The nanobody covers a helical surface of the influenza B virus nuclear export protein, where acidic side chains lie among aromatic and aliphatic ones. All structures and outcomes described here come from prediction, and none has been measured.

Target: MADNMTTTQIEWRMKKMAIGSSTHSSSVLMKDIQSQFEQLKLRWESYPNLVKSTDYHQKRETIRLATEELYLLSKRIDDSILFHKTVIANSSIIADMIVSLSLLETLYEMKDVVEVYSRQCL

Starting nanobody: QWQLVESGGGLVQAGGSLRLSCTASGFTFSSHTMAWYRQTAGNEREWVAFITSNNYTSYAKSVKGRFTISRDNAKNTVYLQMNSLKPEDTAVYYCATRRIDAGGLTSKRYWGQGTPVTVSS

Modelled complex:
């Protein structure tokens, strides 16, 4: 249990998540992360051509923006992973735990791909 | 005991097609994200595609438009349809999933044995 959260805060977050299991904000957040992941891949797919064919300043700016985007998405994925781990650790509602477990699996797969791209930014 | 068994690899000429299958056992297949990776000698495994339990799919740049990942939950099987094959697609292809235990505190990746694919020029 997080030291900074009261039992009431945890219960409220869990109730909000359970109420919206089919239309909930966690599902909307996941769609946002998925959309950002797909957008990042499209820009990353353009990167080798931009690096080869651009002037020095455009090349440096492209690398900087790509690196920043990778960092921000990775942080958002990590924050969502932590949130769902907290739900699983503190929930007594099996349906909420199953939803969060499924989302964790997707988040971990996206994180693995983002980490591959991060290694390539060297 | 979690098991993943790949099949369908072989030798094919450039421009050809193959369909890989991966049959799962020992876990609730329908609730898991499934992935394909590939590996050439001396290199790290390279991600190819994944498919989530709700059929969201994602592909590496090198295969997008040529490969299609799909699943059949009734058969506990994930597929990789590989079209327009190139010599650079030559690799051992691995099916993968992730087990998340201890209330989400730990996770471990599971791999099949791999199925070799050779694309001749």

Numbering is sequential along each chain and follows no antibody scheme. At the start, the binder's CDR1 meets target Glu105, while CDR2 spreads over target Phe37, Glu38, Lys41 and Met110. CDR3 rests against target Leu101, Leu104 and Tyr108 and offers arginines to Glu109 and Asp112. Each step alters the incumbent, the best design so far.

## Step 1: positions 53, 58, 59, 105

Asparagine in place of Ser53, tyrosine in place of Ser58, and tryptophan in place of both Tyr59 and Leu105 give a poorer predicted binder. In the incumbent, Ser53 hydrogen-bonds to target Ser102, and Ser58 to target Glu38 and Lys41. Larger residues may not fit these polar sites, but the variant cannot be placed reliably enough to tell.

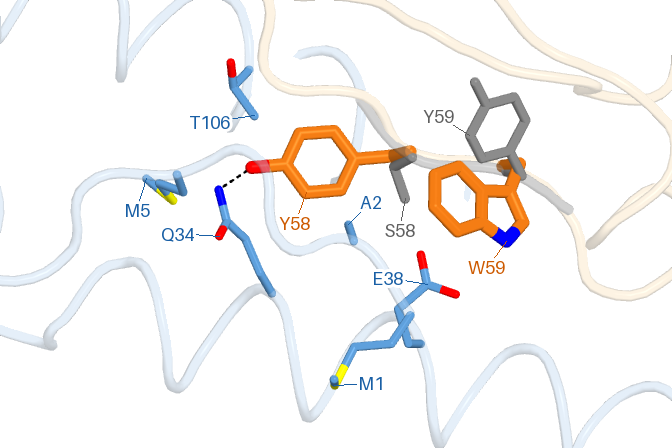
Tyr58 and Trp59 (orange) are shown with the old side chains (gray) overlaid on the new pose, near target residues (blue) including Gln34, Glu38 and Thr106. The close-ups each come from a single predicted structure, whose polar contacts are dashed; some don't hold up in repeat predictions, and the text doesn't count them.

## Step 2: position 107

Valine in place of Ser107 is favored by the calculation. The serine only grazes target Tyr108, whereas valine packs against it, plausibly because a branched nonpolar group suits an aromatic ring. Binder Arg98 also gains a salt bridge to target Glu109. Val107 is carried forward.

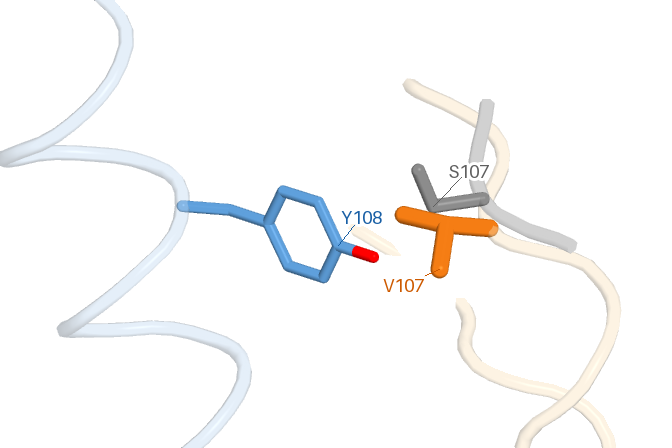
Valine in place of Ser107, beside target Tyr108.

## Step 3: positions 32, 56, 104, 107

With arginine in place of His32, serine in place of Tyr56, tyrosine in place of Gly104 and isoleucine in place of Val107, computed binding drops sharply. His32 and Tyr56 hydrogen-bond to target Glu105 and Glu38, respectively, in the incumbent. Losing both may be costly, though no dependable pose emerges and no single change can be blamed.

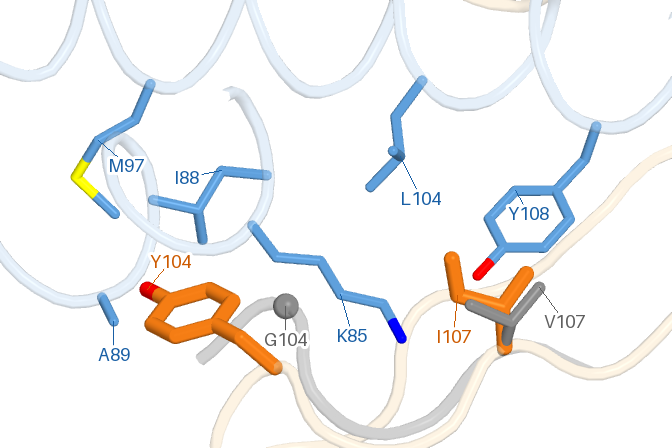
Binder Tyr104 and Ile107, with target Lys85, Ile88 and Tyr108.

## Step 4: positions 33, 98

Tyrosine in place of Thr33, together with lysine in place of Arg98, is predicted to be very damaging. The incumbent's Thr33 hydrogen-bonds to target Thr106 and, through its backbone, to Glu105, while Arg98 bridges target Glu109 and Asp112. The new arrangement is uncertain, but tyrosine may crowd this close approach, and lysine may span two acids less well.

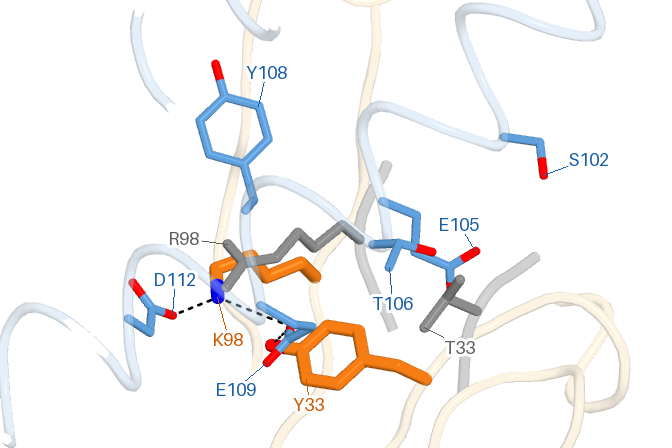
Binder Lys98 and Tyr33, with target Glu105, Thr106, Glu109 and Asp112.

## Step 5: positions 58, 98, 100, 109

A design with tryptophan in place of Ser58, glutamine in place of Ile100, and tyrosine in place of both Arg98 and Arg109 is far inferior by the score. It gives up both arginines that pair with target Glu109 and Asp112, and makes polar a residue that packs against target Leu101 and Leu104. Either could hurt, but there is no trustworthy pose to confirm it.

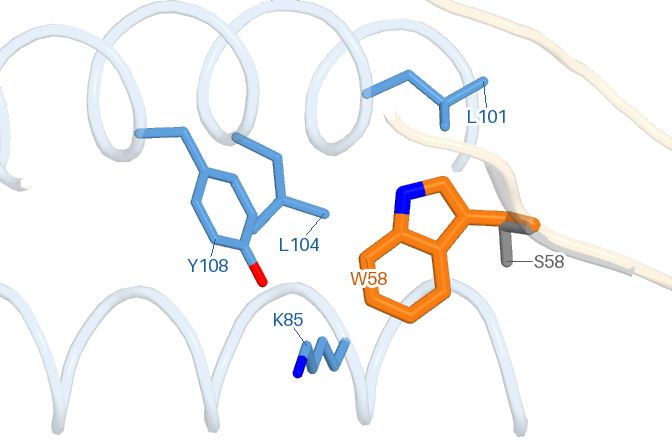
Tryptophan in place of Ser58, with the old binder overlaid on the new pose, near target Lys85, Leu101, Leu104 and Tyr108.

## Step 6: positions 32, 56, 58, 103

Arginine in place of His32, isoleucine in place of Tyr56, histidine in place of Ser58 and tyrosine in place of Gly103 probably make a poorer predicted binder. The nanobody shifts: Ile56 lies against target Gln34, Phe37 and Met110, His58 meets target Val113, and Tyr103 forms a backbone hydrogen bond to target Tyr108. These gains seem not to repay the old residues' hydrogen bonds to target Glu38, Lys41 and Glu105, or binder Glu44's lost salt bridge to target Arg119.

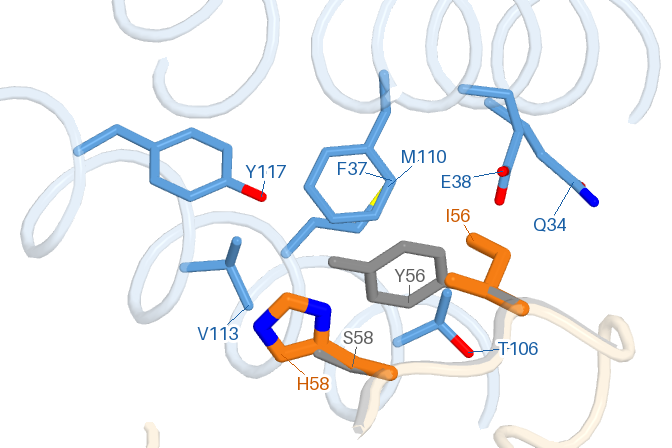
Binder Ile56 and His58, with the old binder overlaid on the new pose, near target Gln34, Phe37, Met110 and Val113.

## Step 7: positions 33, 56, 98, 103

Leucine in place of Thr33, threonine in place of Tyr56, glycine in place of Arg98 and alanine in place of Gly103 are strongly disfavored by the calculation. The variant finds no convincing position. A likely reason is that all three loops lose a bonding side chain at once, those facing target Thr106, Glu38 and the Glu109/Asp112 pair.

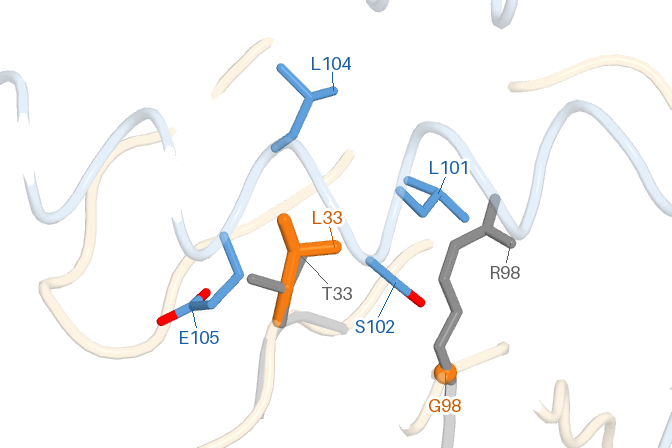
Binder Leu33 and Gly98, with the old binder overlaid on the new pose, near target Leu101, Ser102, Leu104 and Glu105.

## Step 8: positions 29, 103

With valine in place of Phe29 and serine in place of Gly103, computed binding goes up. Position 29 has no consistent contact with the target before or after, and Ser103 merely brushes target Ile88, so the contacts do not explain the gain. Both changes join the incumbent.

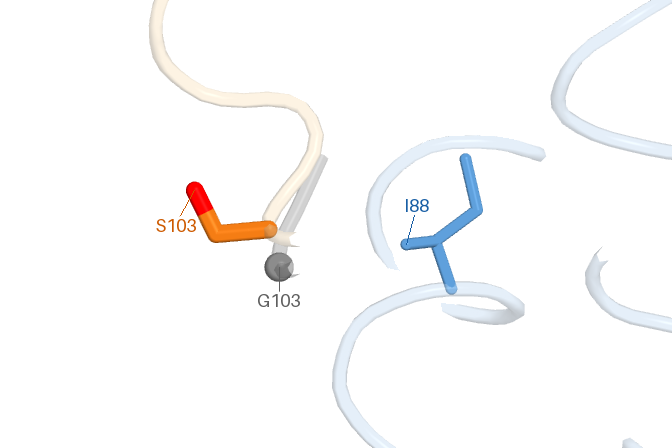
Serine in place of Gly103, near target Ile88.

## Step 9: positions 52, 55, 104, 107

Serine in place of Thr52, glycine in place of Asn55, threonine in place of Gly104 and proline in place of Val107 yield a better predicted binder, and all four are kept. Ser52 and Pro107 preserve the packing against target Thr106 and Tyr108, while Gly55 and Thr104 make no lasting contact. The unchanged binder Leu105 now settles against target Lys85 and Ile88, perhaps because its new neighbors reshape CDR3.

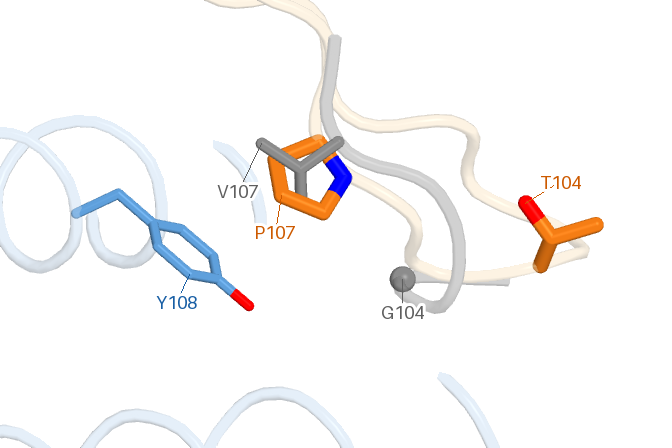
Binder Pro107 and Thr104, with target Tyr108.

## Step 10: positions 56, 98, 102, 105

Serine in place of Tyr56, asparagine in place of Arg98, leucine in place of Ala102 and tyrosine in place of Leu105 leave the design far inferior by the score. Leu102 packs against target Leu101, and Tyr105 adds contacts with target Ala89 and Tyr108. However, Ser56 loses the tyrosine's packing and its hydrogen bond to target Glu38, and the short, neutral Asn98 forms no salt bridges. These losses appear to outweigh the gains.

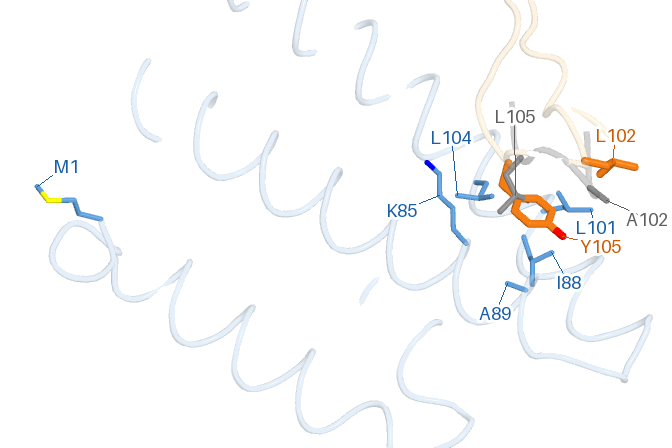
Binder Tyr105 and Leu102, with target Lys85, Ile88, Ala89 and Leu101.

## Step 11: positions 58, 105

Valine in place of Ser58 and aspartate in place of Leu105 send computed binding steeply down. Valine touches target Phe37 and Lys41 but lacks the hydroxyl that bonds to Glu38 and Lys41. Aspartate trades leucine's packing against target Lys85 and Ile88 for a backbone hydrogen bond to Lys85. Binder His32 and Tyr37 also lose hydrogen bonds to target Glu105 and Glu109. Either change could be responsible.

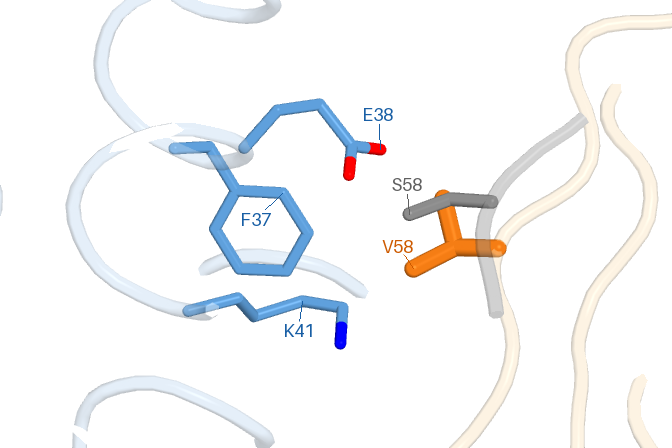
Valine in place of Ser58, beside target Phe37, Glu38 and Lys41.

## Step 12: position 100

Valine in place of Ile100 is predicted to be tolerated, with no clear gain, so the incumbent stays. The shorter side chain no longer packs against target Glu105 but still reaches Leu101, Leu104 and Tyr108, and binder Ala102 now meets target Leu101. Keeping the hydrophobic patch covered seems to be enough.

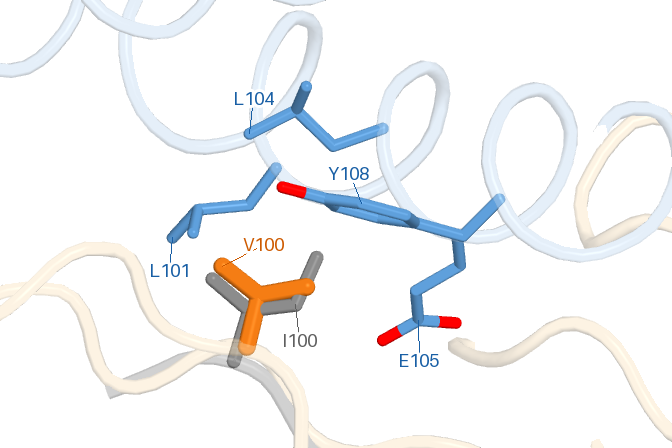
Valine in place of Ile100, among target Leu101, Leu104, Glu105 and Tyr108.

## Step 13: position 98

Tryptophan in place of Arg98 is about level by the score, and arginine is retained. This position's salt bridges disappear, but the indole lies against target Glu105, Tyr108, Glu109 and Asp112, with a hydrogen bond to Glu109. A large hydrogen-bond donor can apparently substitute for the charge, so lost charge at 98 is not a sufficient explanation for the earlier setbacks.

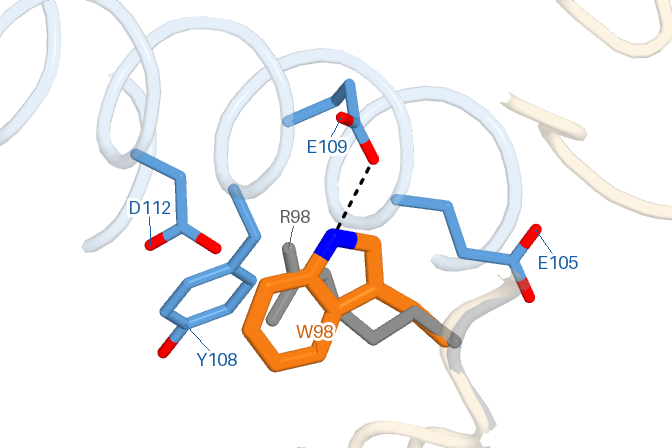
Tryptophan in place of Arg98, among target Glu105, Tyr108, Glu109 and Asp112.

## Step 14: positions 50, 100

Tyrosine in place of Phe50 and leucine in place of Ile100 produce a much poorer predicted binder. Tyr50 loses the contact with target Phe37, and Leu100 keeps only target Leu101, letting go of Leu104, Glu105 and Tyr108. The added hydroxyl or the shifted branch may spoil a close fit, though their effects cannot be separated.

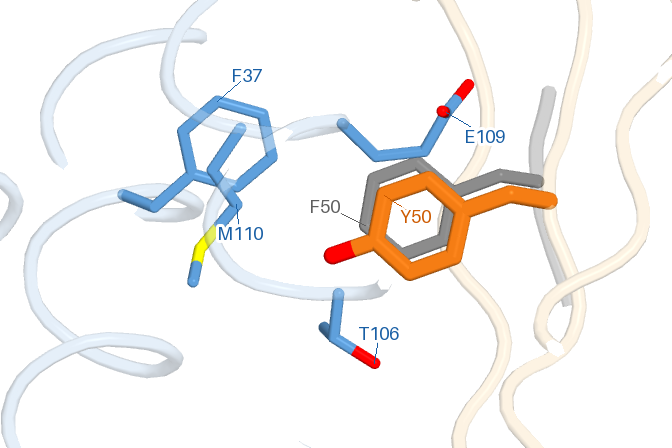
Tyrosine in place of Phe50, with target Phe37, Thr106, Glu109 and Met110.

The best design overall is the incumbent from step 9, carrying Val29, Ser52, Gly55, Ser103, Thr104 and Pro107. It is a far better predicted binder than the start, and its interface is modelled with moderate confidence.

Final nanobody: QWQLVESGGGLVQAGGSLRLSCTASGFTVSSHTMAWYRQTAGNEREWVAFISSNGYTSYAKSVKGRFTISRDNAKNTVYLQMNSLKPEDTAVYYCATRRIDASTLTPKRYWGQGTPVTVSS

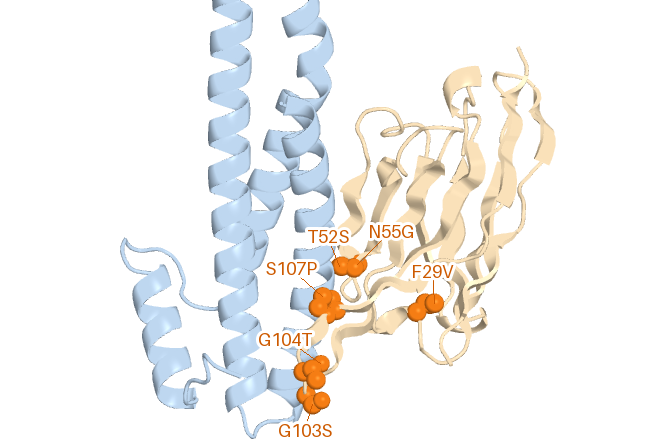
The final complex, with the target pale blue, the binder pale orange and side chains that differ from the start as orange spheres.

Against this target, the predictions favor closely fitted nonpolar residues surrounded by partners for the acids. Binder Trp47 and Phe50 cover target Phe37, Met110 and Val113, and isoleucine or valine at 100 covers target Leu101, Leu104 and Tyr108. Valine or proline at 107 adds packing against that tyrosine, while leucine at 105 reaches target Lys85 and Ile88.

For polar contacts, the favored designs keep His32 and Thr33 at target Glu105 and Thr106, Tyr56 at target Glu38, and the small Ser58 at target Glu38 and Lys41. Around target Glu109 and Asp112, the calculation accepts arginine or tryptophan at 98, alongside binder Arg109. It disfavors combinations that enlarge 33, replace Ser58, remove the ring at 56, shrink 98, or pair Tyr50 with Leu100, although none of those changes is tested alone.